Interviewer: The target is the DUF1128 domain-containing protein from Brochothrix.

Target sequence: MSLETPSHENVTIMLKEITTKLQMINAEVMAHRTINLDDYEDLYDMYHFVTKRTTFSTNELNMLAEEIGKITIAQK

Starting minibinder: MSKEELKKLIKKIDETGWAVVKLDYKNEKGEIIFDLLIILFEVDGLYYLQIGVFKGEDQKVVKTIPVETEKEKLEEVLENLYKKAEEFIKENQ

Here is the predicted structure of the unmutated complex.
């Protein structure tokens, strides 16, 4: 299964990787958040941004965290 | 961190369950000596706060201070978290 195919399972995979790169200690809690699939391409772009690199500036980390906050919603 | 900034962060977490701010920590000459990245999020009525302290363009995390709390204590806990980051910075200048 490719991450290019939109699915909520793939959203969870990508959110966990992105939040790990943000050095969030409780990345497990991202299983309680998801996105509207209309935002899938934005999440995919963020995922590729973080997997291409090993280090990030604080401006880049802030940008990633802001984007995650804009597109993620609490599951209920 | 100003009282207005604190209240804006708390309002944002209440609205979306997620809030982020980047703060520049400056010395008395106005020079940026550290960056602070504060991340707050809510899951199932619990609030998770962390502050990362970063030094220079090396982008090495010097300290991450995680805190877990309830909504009623958010303002106090965030103020205390910021003070802990300041103490760490002052000890590591």
């Amino acid at each position: 299964m490719s991450l290019e195919t939109p699915s909520h399972e793939n959203v969870t995979i990508m959110l966990k990787e992105i939040t790990t790169k943000l050095q969030m200690i409780n990345a497990e809690v991202m299983a309680h958040r998801t996105i509207n699939l209309d935002d899938y391409e934005d999440l995919y772009d963020m995922y590729h941004f973080v997997t291409k690199r090993t280090t990030f500036s604080t401006n880049e980390l802030n940008m990633l965290a802001e984007e995650i906050g804009k597109i993620t919603i609490a599951q209920k | 961190m100003s009282k207005e900034e604190l209240k804006k962060l708390i309002k944002k977490i209440d609205e979306t369950g997620w809030a982020v701010v980047k703060l520049d920590y400056k010395n008395e000459k106005g020079e940026i000596i550290f960056d602070l990245l504060i991340i707050l999020f809510e899951v199932d009525g619990l609030y998770y706060l962390q502050i990362g302290v970063f030094k220079g363009e090396d982008q090495k995390v010097v300290k991450t201070i995680p805190v877990e709390t309830e909504k009623e204590k958010l303002e106090e806990v965030l103020e205390n978290l910021y003070k802990k980051a300041e103490e760490f910075i002052k000890e590591n200048q």

Designer: Every structure and binding outcome here is computed, not measured.

Interviewer: Is the binder mutant p.Phe54Ile an improvement?

Designer: No, it's a predicted step backward. Phe54, on the binder's third strand, rests against the target's helical Thr58 and Leu61. Isoleucine keeps Thr58 but trades Leu61 for Met24, and binder Lys22 loses its hydrogen bond to target Asn59. The broad ring probably fits this surface better.

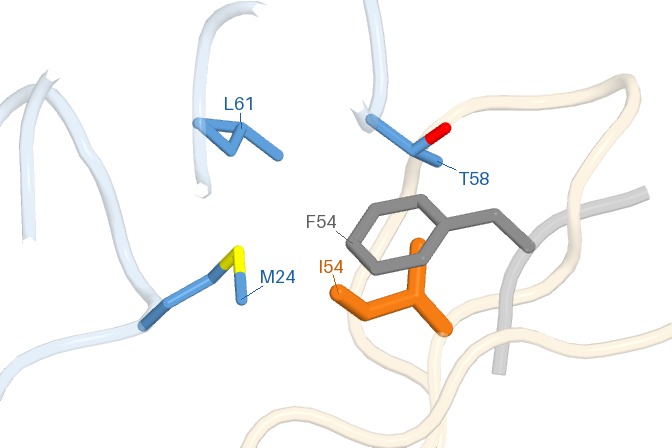
The p.Phe54Ile edit beside target Met24, Thr58 and Leu61, with the old side chain gray, the new one orange and target residues blue. In every panel, a dashed line is a polar contact in that particular model; a bond that most other predictions lack is treated as absent in the text.

Interviewer: Suppose p.Lys22Phe were present. Would binding be poorer?

Designer: Yes, poorer in the prediction. From the first strand, Lys22 lies against target Thr58, Asn59 and Asn62, hydrogen-bonding to Asn59. Phenylalanine cannot make that bond and loses Asn59 altogether, suggesting this polar patch prefers a polar partner.

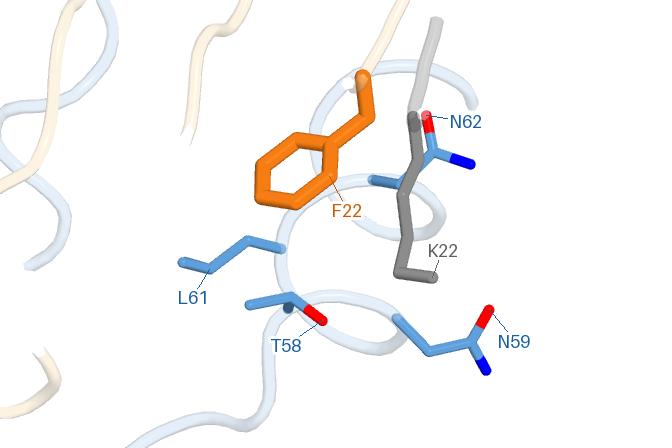
The p.Lys22Phe edit with target Thr58, Asn59, Leu61 and Asn62.

Interviewer: Does p.Gln59Asp disrupt association?

Designer: No, it is predicted to promote it, so this mutant becomes the parent. Binder Gln59, in a loop, touches target Phe56 and Ser57, whereas aspartate finds no lasting contact. The pose shifts, and binder Trp18 moves from target Met30 and Arg33 toward Glu66 and Lys70. The gain may come from that repositioning.

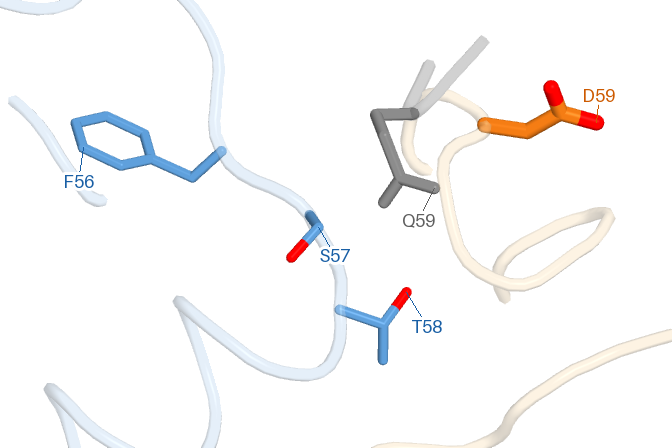
The p.Gln59Asp edit with target Phe56, Ser57 and Thr58.

Interviewer: With p.Ile39Val, does the binder hold on any differently?

Designer: Not really, the predicted hold is similar, and the parent stays. Ile39, on the second strand, meets target Met24 and Ala65. The shorter valine keeps only Met24, so the reach to Ala65 seems dispensable.

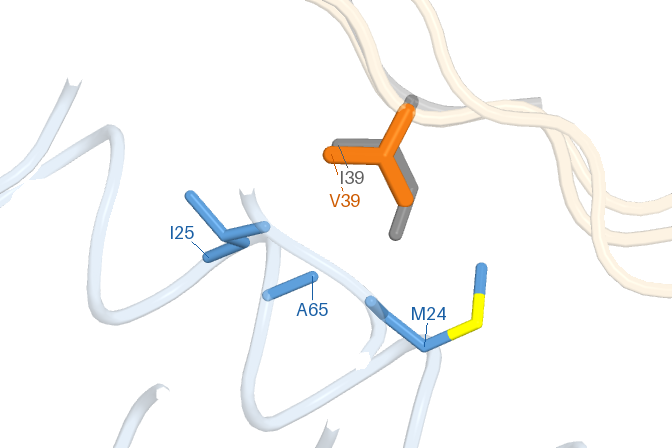
The p.Ile39Val edit with target Met24, Ile25 and Ala65.

Interviewer: Is p.Trp18Phe an improvement over the parent?

Designer: Yes, a predicted improvement, and we carry it forward. Trp18, on the first strand, lies against target Glu66, Gly69 and Lys70 and hydrogen-bonds to Gly69's backbone. The pose shifts again, and phenylalanine settles among Met30, Ala65, Ile68 and Gly69, a nonpolar patch that plausibly suits the smaller ring. Binder Thr16 and Asp35 gain hydrogen bonds to target Arg33 and Thr58, respectively.

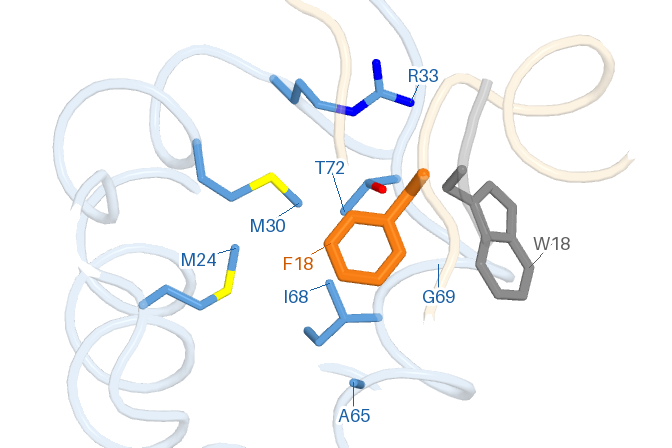
The p.Trp18Phe edit with target residues including Met30, Ala65, Ile68 and Gly69.

Interviewer: Would p.Glu57Lys make it a poorer binder?

Designer: No, it's predicted to be about as good, and we keep the parent. Neither side chain at this loop position steadily touches the target, which may be why reversing the charge matters little.

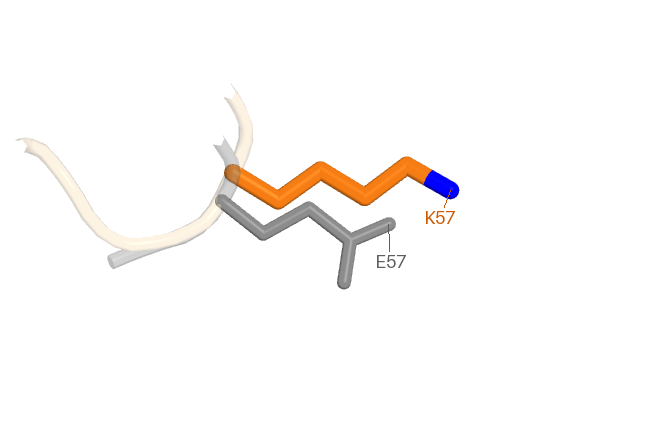
The p.Glu57Lys edit, with no target residue near enough to draw.

Interviewer: Does p.Phe54Ser disrupt association?

Designer: Yes, severely, in the model. Serine hydrogen-bonds to target Thr58 but gives up the ring's packing on Thr58 and Leu61, and binder Asp35 loses its own bond to Thr58. The nearby binder loop gains backbone bonds, but these apparently cannot replace the nonpolar cover.

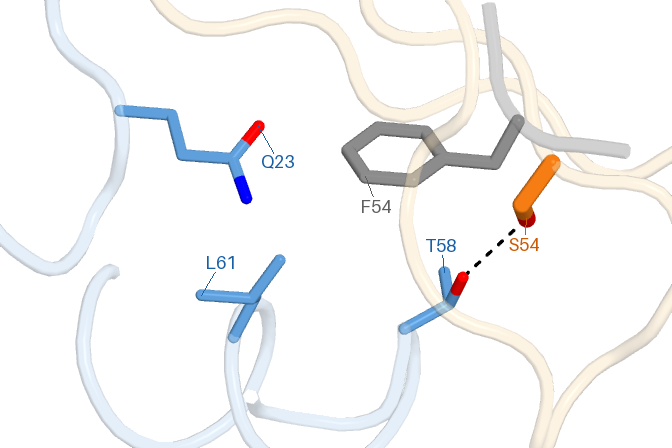
The p.Phe54Ser edit with target Gln23, Thr58 and Leu61.

Interviewer: If we swap in p.Glu42His, does the hold change?

Designer: Yes, the predicted hold is far weaker. The backbone of Glu42, on the second strand, hydrogen-bonds to target Arg33, while histidine has no stable contact. Glutamate's negative charge may help keep the arginine close, though a backbone bond alone doesn't explain the side-chain preference.

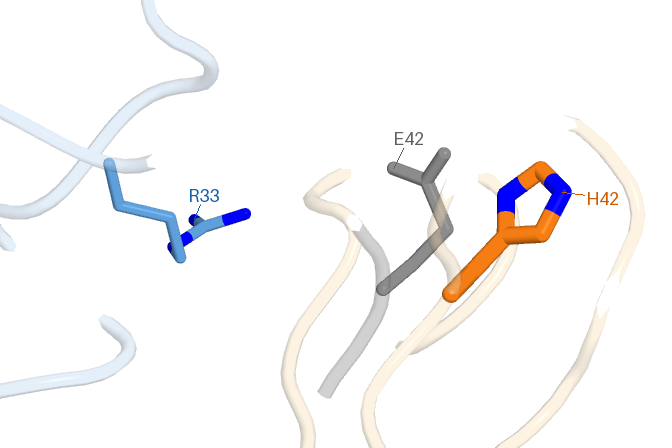
The p.Glu42His edit with target Arg33.

Interviewer: Does p.Val21Met improve on the parent?

Designer: No, it's predicted to be on par, so the parent stands. Both residues at this first-strand position only graze target Asn62, and the extra length seems to add nothing.

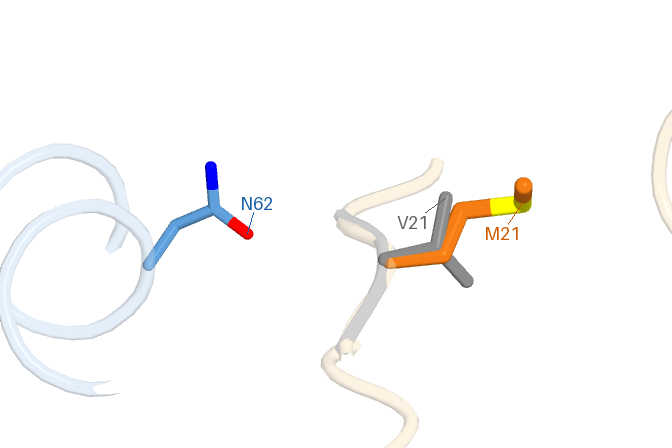
The p.Val21Met edit with target Asn62.

Interviewer: Suppose we make p.Asp58Thr. Is binding poorer?

Designer: No, the prediction is better, making this the new parent. The loop's aspartate has no persistent contact, and threonine merely brushes target Phe56 and Thr58. However, the backbone of binder Glu57 now hydrogen-bonds to target Thr58, and binder Phe18 reaches target Met24. The benefit may be indirect, through a better-seated loop.

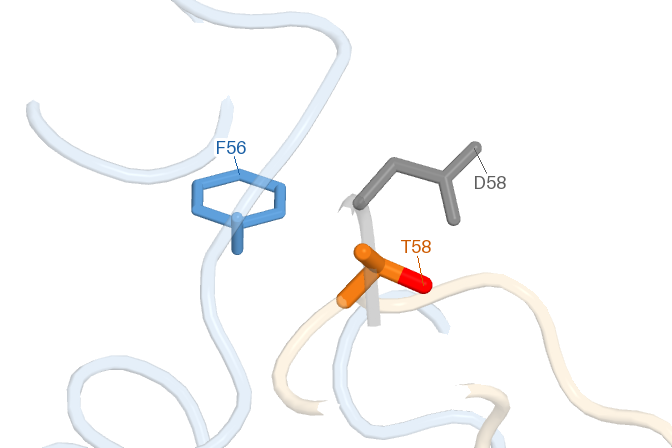
The p.Asp58Thr edit with target Phe56.

Interviewer: Does p.Phe18Val disrupt association?

Designer: Yes, the predicted disruption is large. Phe18 spans target Met24, Met30, Ala65, Ile68 and Gly69, but valine touches only Arg33 and Gly69. Taken with tryptophan, this suggests a size preference: valine underfills the patch, while phenylalanine fits.

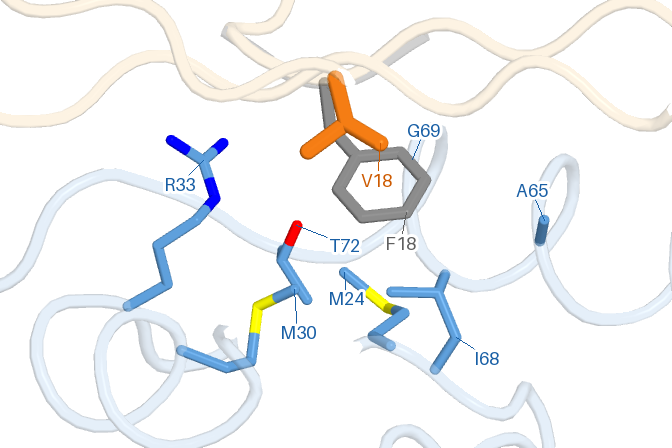
The p.Phe18Val edit with target residues including Met24, Met30, Arg33, Ala65, Ile68 and Gly69.

Interviewer: Does the binder hold on differently with p.Asp59His?

Designer: Yes, it's expected to lose much of its hold. In the current parent, Asp59 touches target Thr55 and Phe56, bonds to Phe56's backbone, and uses its own backbone to bond with Gln23 and Phe56. Histidine retains only the Phe56 packing and the backbone-to-backbone bond. A short, acidic side chain seems to fit this target loop better than either histidine or glutamine.

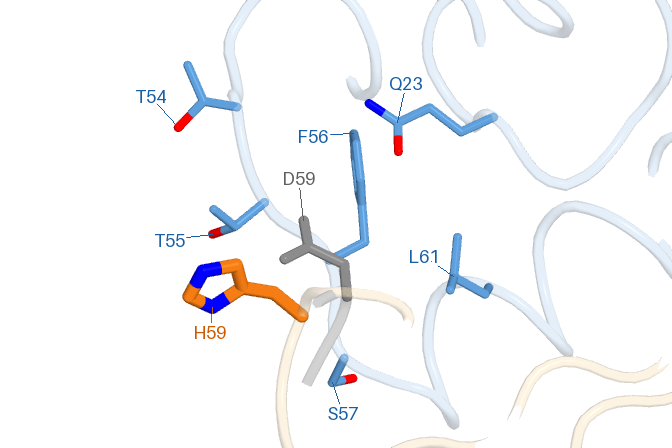
The p.Asp59His edit with target residues including Gln23, Thr55 and Phe56.

Interviewer: Is p.Phe54Asp an improvement?

Designer: No, it's a large predicted step backward. The parent's ring covers target Thr58 and Leu61, but the mutant cannot be placed reliably, so its contacts are unknown. A charge beside leucine is probably costly, and all three replacements suggest the ring matters.

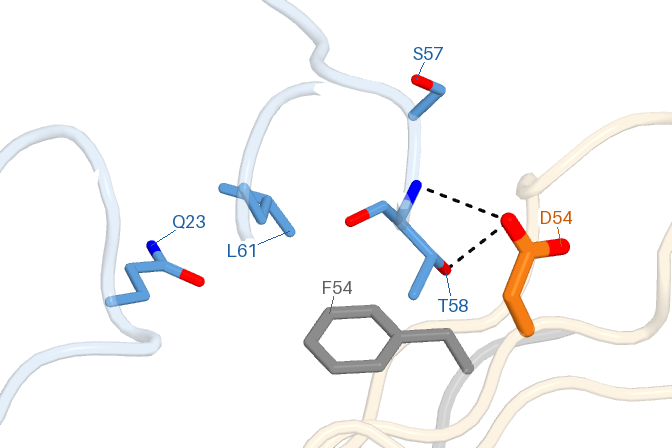
The p.Phe54Asp edit with target Gln23, Ser57, Thr58 and Leu61.

Interviewer: Would binding be poorer with p.Phe41Tyr?

Designer: Yes, the model finds it poorer. Phe41, on the second strand, nestles against target Met24, Asn26, Val29 and Met30. Tyrosine adds a hydrogen bond to Asn26's backbone but loses Met30, and binder Glu42 and Val43 let go of target Arg33. Accommodating the hydroxyl may pull the strand out of place.

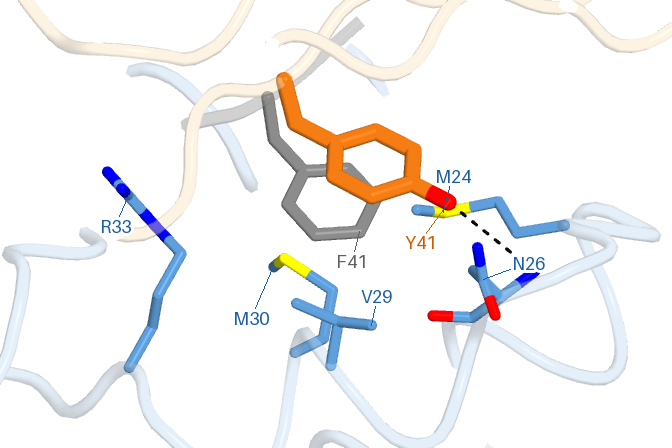
The p.Phe41Tyr edit with target Met24, Asn26, Val29, Met30 and Arg33.

Interviewer: Does p.Phe41Asn disrupt association?

Designer: Yes, it is predicted to. Of the ring's partners, the small, polar asparagine keeps only target Val29. Binder Glu42 and Val43 again lose target Arg33, although binder Gly17 gains a backbone bond to it. Both mutants point to a preference for a wholly nonpolar ring.

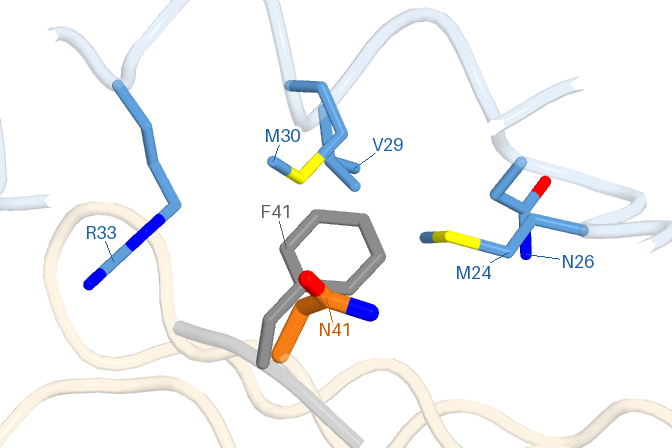
The p.Phe41Asn edit with target Met24, Asn26, Val29, Met30 and Arg33.

Interviewer: If we swap in p.Tyr48Ile, is the hold any different?

Designer: Yes, the predicted hold drops sharply. Tyr48, on the third strand, lies across target Asn26 and Val29, while isoleucine reaches only Val29. Binder Phe18 also loses both target methionines, Met24 and Met30, so tyrosine's reach may steady the wider interface.

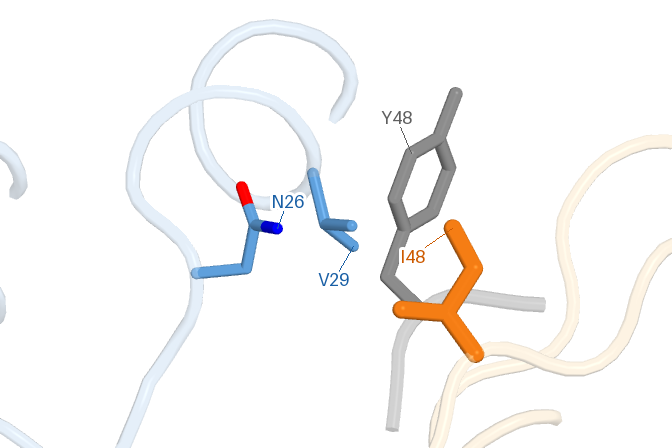
The p.Tyr48Ile edit with target Asn26 and Val29.

Interviewer: Which design is best overall?

Designer: The one carrying p.Trp18Phe + p.Asp58Thr + p.Gln59Asp. It is predicted to bind far better than the starting design, with a confidently modelled interface.

Final sequence: MSKEELKKLIKKIDETGFAVVKLDYKNEKGEIIFDLLIILFEVDGLYYLQIGVFKGETDKVVKTIPVETEKEKLEEVLENLYKKAEEFIKENQ

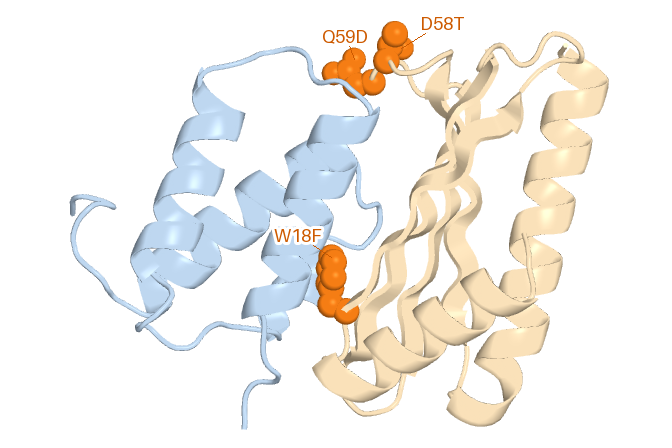
The final complex, with the target pale blue, the binder pale orange and the changed side chains as orange spheres.

Interviewer: What does this target want from a binder?

Designer: The predictions favor well-fitted aromatic rings on the binder's strands: Phe18 on the target patch formed by Met24, Met30, Ala65 and Ile68, Phe41 against Met24, Val29 and Met30, Tyr48 across Asn26 and Val29, and Phe54 over Thr58 and Leu61.

Around those rings, they favor binder Lys22 bonding to target Asn59, binder Glu42 beside target Arg33, and a binder loop with Thr58 and Asp59 next to target Phe56. Binder positions 21, 39 and 57 tolerate the substitutions tried.

The predictions argue against shrinking the rings, enlarging Phe18 to tryptophan, adding polarity at 41 or 54, or replacing the polar residues at 22, 42 and 59 with rings. In these models, a new hydrogen bond at 41 or 54 does not make up for lost packing.